Engineer: Which surface of the target, a Gp84-like domain-containing protein from Caudoviricetes, does this antibody Fv cover?

Target: MFTMTVTQIGTGKTGVVSASARQVVLDHLEASTKRNGFEVTWREPGVEGDVLRDGQIVATWEVTLS

Starting design: VH: QVQLQESGPGLVKPSETLSLTCTVSGGSISSGDVAWGWIRQPPGKGLEWIGSILDGEITNYNPSLKSRVTISVDTSKNQFSLKMNSMTAADTAVYYCARAEYLDEGGWFPTHFSPFDYWGQGTLVTVSS VL: QSALTQPPSVSGAPGQRVAISCTGSSADTEEFNDVHWYQQLPRTAPKLLIYGDDKRPSGVPDRFSGSQSGTSASLVITGLQPEDEADYFCQSTYKNSPLMVFGTGTKVTVL

Co-folded model of the target and the binder:
């Protein structure tokens, strides 16, 4: 099971979703950020990175295997 | 505007599988950033989240129920469904379907943070021999 | 693991203020994400009352307010009215958890 955790900067609040394939949670992140005017960057492709709004980091994301 | 309606049997025998369907009208089941959930309430007791499905494939389940629960979507019928195996008397409850959508434009995180803003009217499921 | 703890009941006379707490289990000081509140009138489905800790959906009177401290949340009803007699449930997730939890529920009685 692949789990994506998105953590808000400042508040530490988290969104957590899981799927049977890594690409499913990555596709969800990409689609949802694009729909809502956010950009995604990767520090490690498919593993972790940042979420940006107007060039500013507003959250971090990470995918883990459980 | 969006309306949800549960359908399925009101009576299930012990050890059998519950199968419920939620029909969505006034909106699309395929809307992005919307989770579709099942919640139950034993008579005279509180609410228990069973699970939710997001984007047709992302499922989160209550860990205490996860081994018995499957939630799925049928986009052609604009419906989502609950299957719960191995029913017992403890599973007797009103079962609700509900929609969770983002309400705060500045606080995007389309997962478990979204409130359930639309609920079905609920359907009583009794587990009895 | 467990539901969020709420007092089983609170009561007040019309016009008074009541408050409903919503706290994590007796396990450590686990912190919440956003807290939502639902009103459930007798024999009806729950209705969203407060979302994102303190925001009111359109149509909810401003006498309902919410707040959150990370490990505890509160719903306050000022100017209590007879139609406020209902069950009230909080709902959240713990940080770093996919588990959605509802509170145990609070019956508000208007005297």

Analyst: It covers one face of a helix, around His28, Ser32, Arg35 and Asn36, and the neighbouring strands, chiefly Lys13 to Val17. The heavy chain spans helix and strands, while the light chain gathers around Lys13 and Thr14. Every structure and outcome here is predicted, not measured. Numbering is sequential along each chain; H: and L: mark the antibody's heavy and light chains, and unprefixed residues are the target's.

Engineer: The first round is L:Asp53Glu. Is that an improvement or a regression?

Analyst: A predicted regression. L:Asp53 in CDR-L2 forms a salt bridge with Lys13. Glutamate keeps the charge but reaches farther, which may spoil the fit, though the variant's placement is too uncertain to tell.

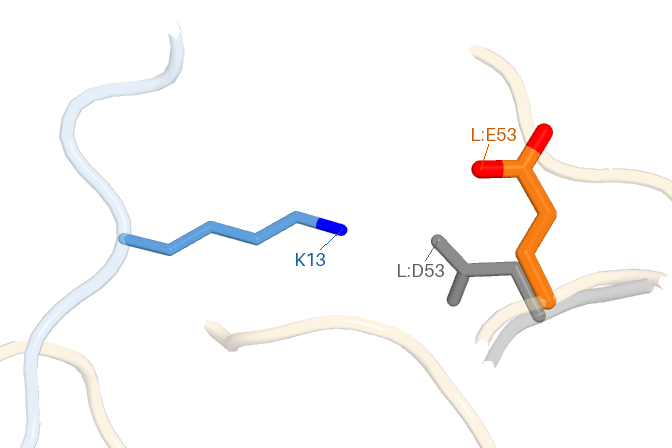
L:Asp53Glu, laid onto the earlier pose, beside Lys13, with the old side chain gray, the new one orange and target residues blue. Dashes in these pictures mark polar contacts in a single prediction; the discussion ignores those that don't recur across predictions.

Engineer: Do H:Ile58Arg and H:Phe109Ile undermine what the starting design does well?

Analyst: Yes, severely, in the prediction. H:Ile58 in CDR-H2 rests against Val17 and His28, and H:Phe109 in CDR-H3 against Val6, Gln8 and Ala59. The variant has no dependable placement. Either a charge in a largely nonpolar spot or the lost ring could be responsible.

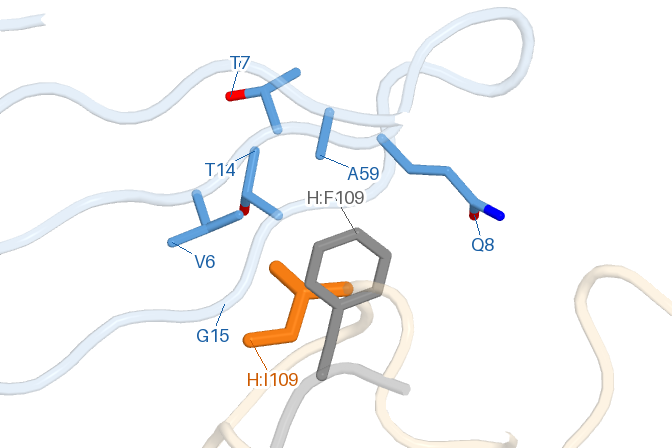
H:Phe109Ile with Val6, Gln8 and Ala59 among the nearby target residues.

Engineer: What do H:Thr59Ile and H:Glu101Ala do to affinity?

Analyst: They raise predicted affinity greatly, and this becomes the working design. H:Thr59 only grazes Ser18, and H:Glu101 and both replacements lack steady target contact. Elsewhere, H:Leu54 gains Val17 and H:Trp108 gains Val6 and Thr7, while H:Phe109 leaves Gln8 and L:Asn96 loses its hydrogen bond to Thr14. The effect may be indirect, through loop shape, and neither change can be credited alone.

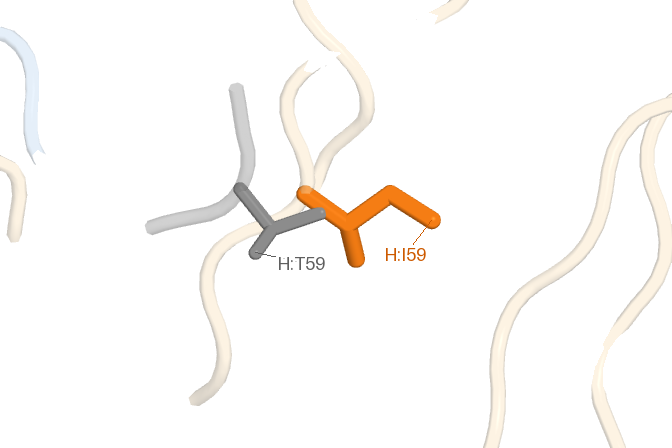
H:Thr59Ile, with no target residue close enough to be drawn.

Engineer: Would L:Asn33Asp with L:Asn96Asp make a stronger or weaker candidate?

Analyst: Weaker, by prediction. L:Asp33 in CDR-L1 keeps the hydrogen bonds to Thr14 and adds contact with Lys13, while L:Asp96 in CDR-L3 gains a backbone bond to Thr14. Those gains don't explain the decline. Some packing disappears elsewhere, including L:Asp34 against Lys13, and more negative charge may crowd an already acidic patch.

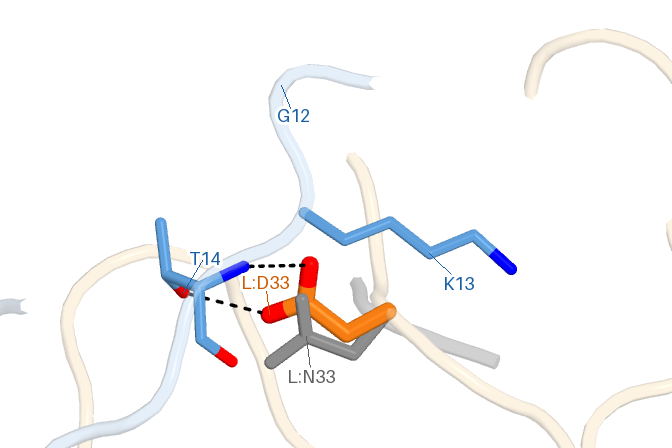
L:Asn33Asp beside Gly12, Lys13 and Thr14.

Engineer: Suppose I claim H:Asn60His binds better than the working design. Agree or disagree?

Analyst: Agree, it is predicted to bind better, and it carries forward. Histidine keeps this CDR-H2 position's hydrogen bond to the Ser18 backbone and lays its ring against Val17 and Ser18. That combination apparently outweighs H:Trp108 losing Val6 and Thr7.

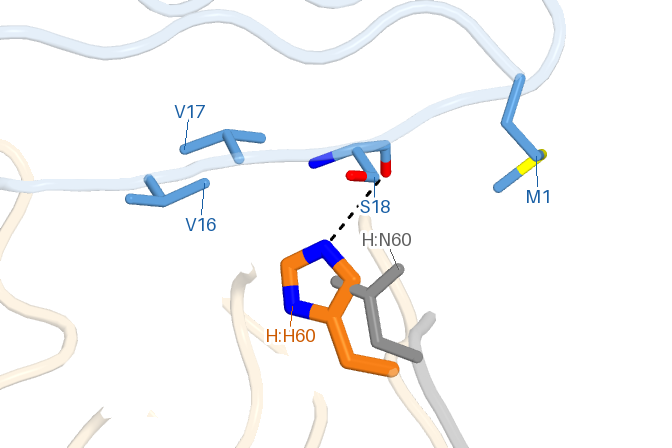
H:Asn60His beside Val16, Val17 and Ser18.

Engineer: Is the variant with H:Thr111Tyr and L:Asn96Lys going to bind worse?

Analyst: No, better, as modelled, so both join the working design. H:Thr111 in CDR-H3 has no steady contact by now, and tyrosine only brushes Thr14 and Gly15. L:Lys96 skims Val16 just as asparagine does, and L:Asn33 loses some packing against Thr14. These contacts don't explain the gain.

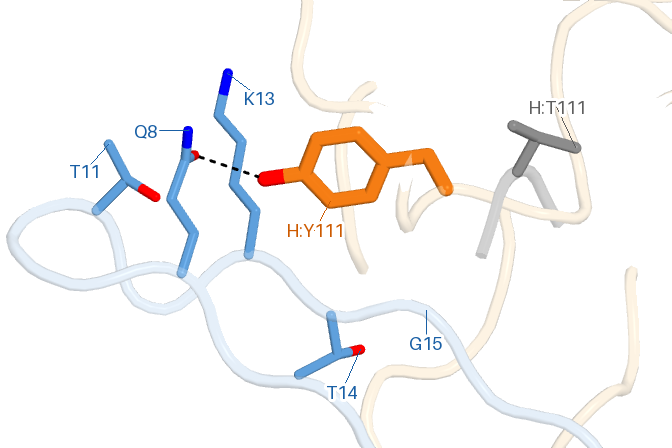
H:Thr111Tyr near Lys13, Thr14 and Gly15.

Engineer: Are H:Asp55Leu and L:Ser97Leu together an improvement or a regression?

Analyst: A computed regression. H:Asp55 in CDR-H2 makes a hydrogen bond to His28 and a salt bridge with Arg35; leucine can make neither, and H:Leu54 loses His28 too. L:97 merely grazes Val16 either way. The lost polar links are the likelier cause, despite new CDR-H3 contacts with Thr14 and Val16.

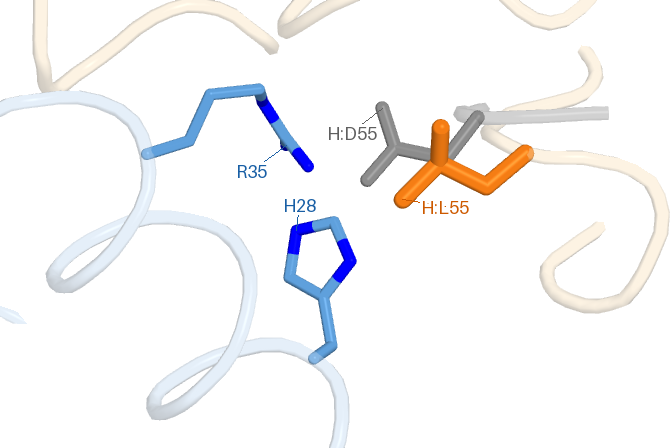
H:Asp55Leu beside His28 and Arg35.

Engineer: Does H:His60Asn undermine the working design?

Analyst: Yes, predicted binding falls. Asparagine still bonds to the Ser18 backbone but gives up the packing against Val17 and Ser18, and a new bond from L:Lys95 to Gly12 doesn't compensate. This reversal supports the idea that the ring matters.

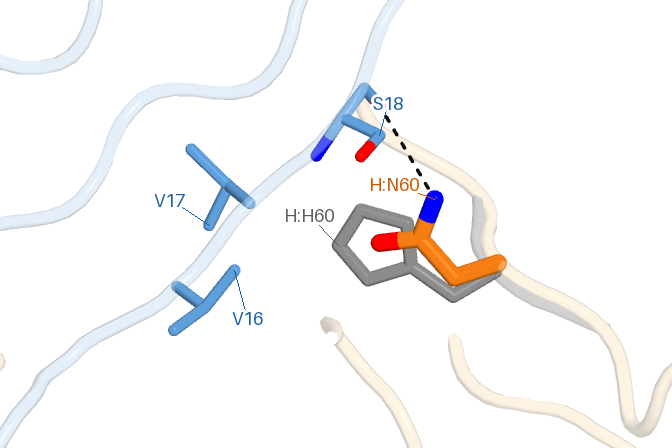
H:His60Asn beside Val16, Val17 and Ser18.

Engineer: What do H:His60Phe and H:Phe113Met do to affinity?

Analyst: They lower it sharply in the prediction. Phenylalanine keeps the ring contacts at H:60, but its side chain cannot hydrogen-bond, and the link to the Ser18 backbone goes. In CDR-H3, H:113 trades a faint touch on Val16 for packing against Lys13 and Thr14. H:60 plausibly needs both ring and bond, though methionine may share the blame.

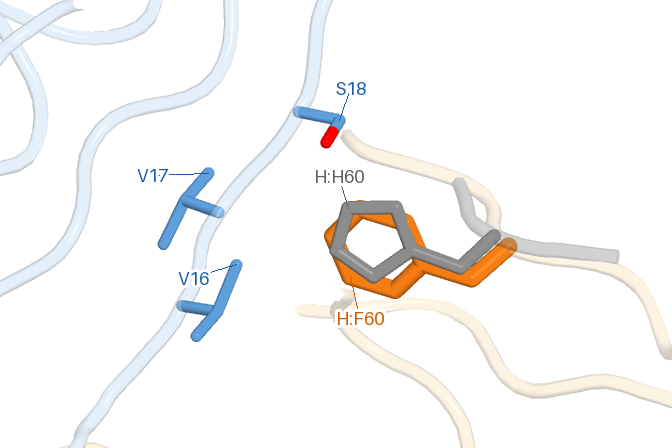
H:His60Phe beside Val16, Val17 and Ser18.

Engineer: Would H:Asp33Asn with H:Phe109Leu be stronger or weaker?

Analyst: Much weaker, the prediction suggests. H:Asp33 in CDR-H1 hydrogen-bonds to Ser32 and Asn36 and pairs with Arg35; neutral asparagine keeps only Asn36. H:Phe109, now lying against Ser32 and Thr33, becomes a leucine that contacts Val6 instead. Both changes give up helix contacts, so either could matter.

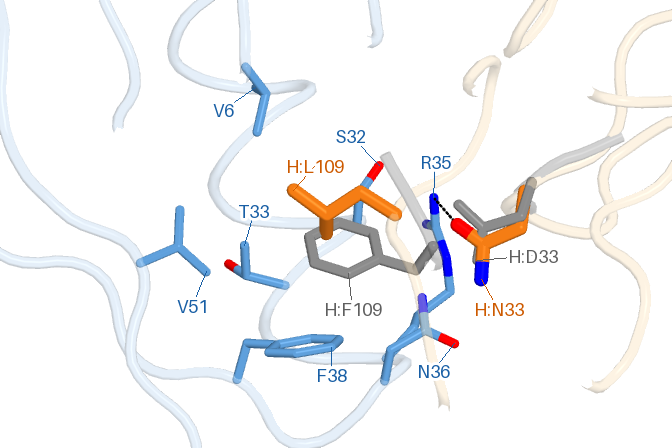
H:Phe109Leu and H:Asp33Asn with Val6, Ser32, Thr33, Arg35 and Asn36.

Engineer: Say H:Asp33Val with L:Pro98Tyr is a better binder. Do you agree?

Analyst: I disagree; it is predicted to bind far worse, and its position on the target is unclear. Valine cannot reproduce aspartate's polar links to the helix. Tyrosine replaces a compact, rigid CDR-L3 proline nestled against Val16 and Ser18, and may not fit there.

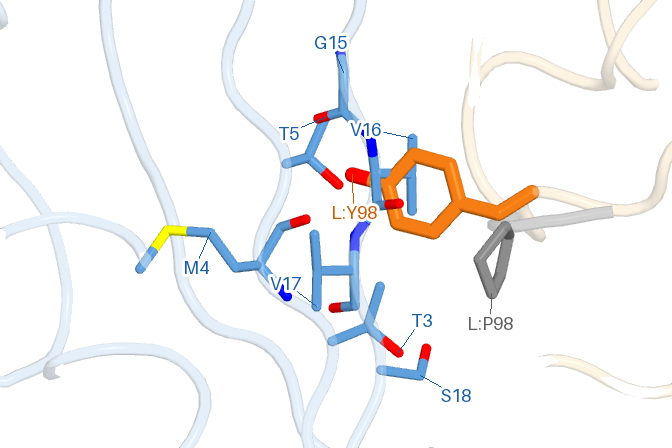
L:Pro98Tyr, laid onto the earlier pose, near Val16, Val17 and Ser18.

Engineer: Is H:Tyr111Arg going to bind worse?

Analyst: Yes, far worse, as computed, with no reliable pose. Tyrosine only brushes Thr14 and Gly15, yet this single change matters greatly. A positive charge may be unwelcome so near Lys13, or the ring may support the loop.

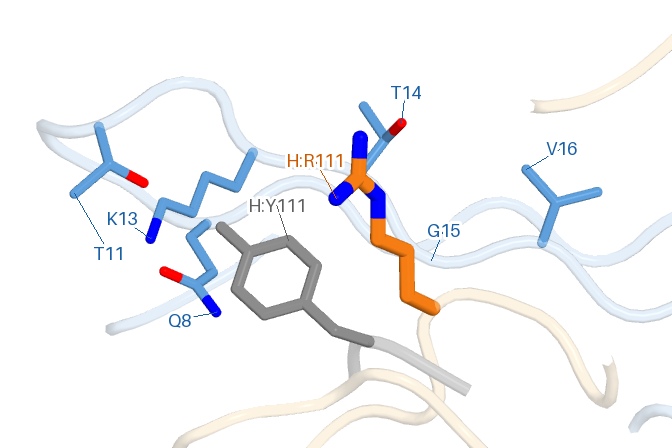
H:Tyr111Arg near Lys13, Thr14 and Gly15.

Engineer: Do L:Asn33Arg and L:Ser97Phe amount to an improvement or a regression?

Analyst: A large predicted regression. L:Asn33 hydrogen-bonds to Thr14, including its backbone, whereas arginine holds no steady contact. Phenylalanine only skims Val16 and Ser18. The antibody shifts, and L:Asp34 loses its packing against Lys13. A long cation probably suits this spot poorly, but the changes can't be separated.

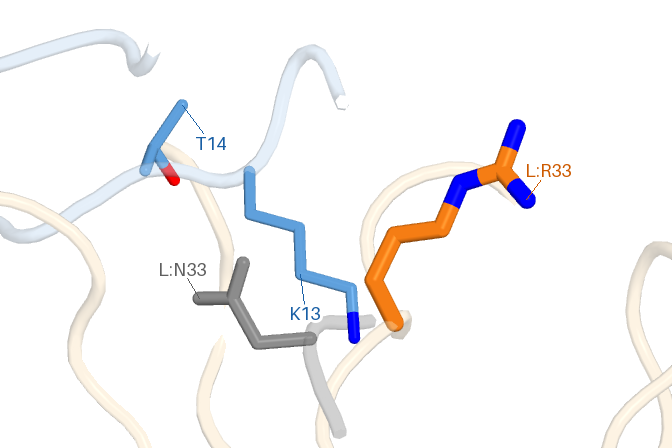
L:Asn33Arg near Lys13 and Thr14.

Engineer: Does H:Asp33Glu undermine the working design?

Analyst: Yes, modelled binding drops. Glutamate keeps the Ser32 bond and Arg35 salt bridge but loses Asn36, and added CDR-H3 packing doesn't make up for it. Charge alone seems insufficient: aspartate's shorter reach serves all three partners.

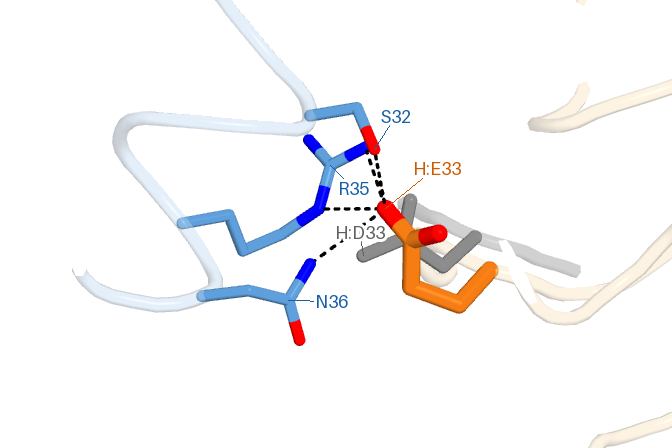
H:Asp33Glu beside Ser32, Arg35 and Asn36.

Engineer: What do H:Asp55Gly and H:Tyr111Phe do to affinity?

Analyst: They lower it, by prediction. Glycine abandons His28 and Arg35. Phenylalanine, lacking tyrosine's hydroxyl, settles among Met4, Val6, Gly15, Val17, His28 and Leu29. Losing the aspartate may outweigh that packing, but phenylalanine's own effect is unknown.

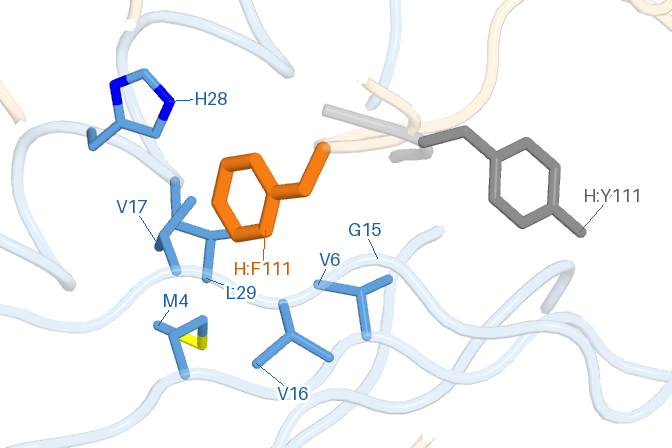
H:Tyr111Phe among Met4, Val6, Gly15, Val17, His28 and Leu29.

Engineer: Would H:Pro110Tyr with L:Lys96Ile be a stronger or weaker candidate?

Analyst: Far weaker, as predicted. The pose moves: H:110 goes from Val6 to His28, L:96 goes from grazing Val16 to resting on Phe38, and H:Ile58 loses Val17. Proline may hold CDR-H3 in shape, though either change could drive the shift.

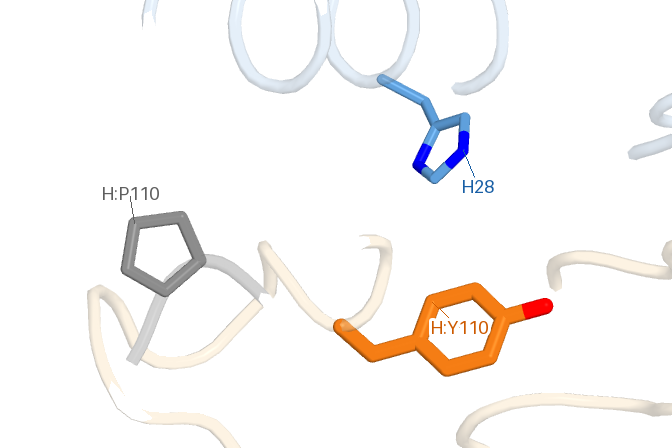
H:Pro110Tyr near His28, with the old binder laid onto the new pose.

Engineer: Which design comes out best overall?

Analyst: The one from round six, carrying H:Thr59Ile, H:Asn60His, H:Glu101Ala, H:Thr111Tyr and L:Asn96Lys. It is predicted to bind far better than the start, with a confidently modelled interface.

Final design: VH: QVQLQESGPGLVKPSETLSLTCTVSGGSISSGDVAWGWIRQPPGKGLEWIGSILDGEIIHYNPSLKSRVTISVDTSKNQFSLKMNSMTAADTAVYYCARAAYLDEGGWFPYHFSPFDYWGQGTLVTVSS VL: QSALTQPPSVSGAPGQRVAISCTGSSADTEEFNDVHWYQQLPRTAPKLLIYGDDKRPSGVPDRFSGSQSGTSASLVITGLQPEDEADYFCQSTYKKSPLMVFGTGTKVTVL

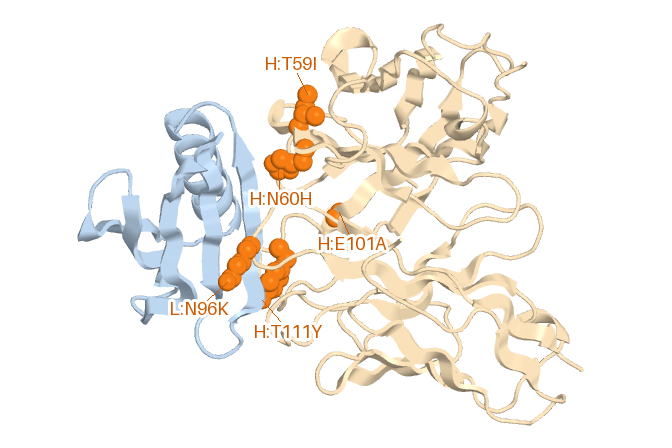
The whole final complex, with the target pale blue, the binder pale orange and side chains that differ from the start as orange spheres.

Engineer: So what does this target want from a binder?

Analyst: On the helix, the predictions favor aspartate at H:33 for Ser32, Arg35 and Asn36, and at H:55 for His28 and Arg35. Nonpolar packing surrounds them: H:Leu54 and H:Ile58 at His28, H:Trp108 at Gln8 and Phe38, H:Phe109 at Ser32 and Thr33, and H:Pro110 at Val6.

Along the strand, they favor histidine at H:60, which both packs and hydrogen-bonds, with L:Asn33 and L:Lys95 bonding to Thr14, L:Asp34 pairing with Lys13, and compact L:Pro98 against Val16 and Ser18. H:Ile59, H:Ala101, H:Tyr111 and L:Lys96 are worth keeping despite little contact, though each arrives as half of a pair.

They disfavor lengthening H:Asp33 or L:Asp53 and placing arginine at H:111. Less certainly, because those changes come paired, they disfavor removing the acids facing Arg35, arginine at H:58 or L:33, extra acids near Lys13, and replacing the interface prolines with bulky rings.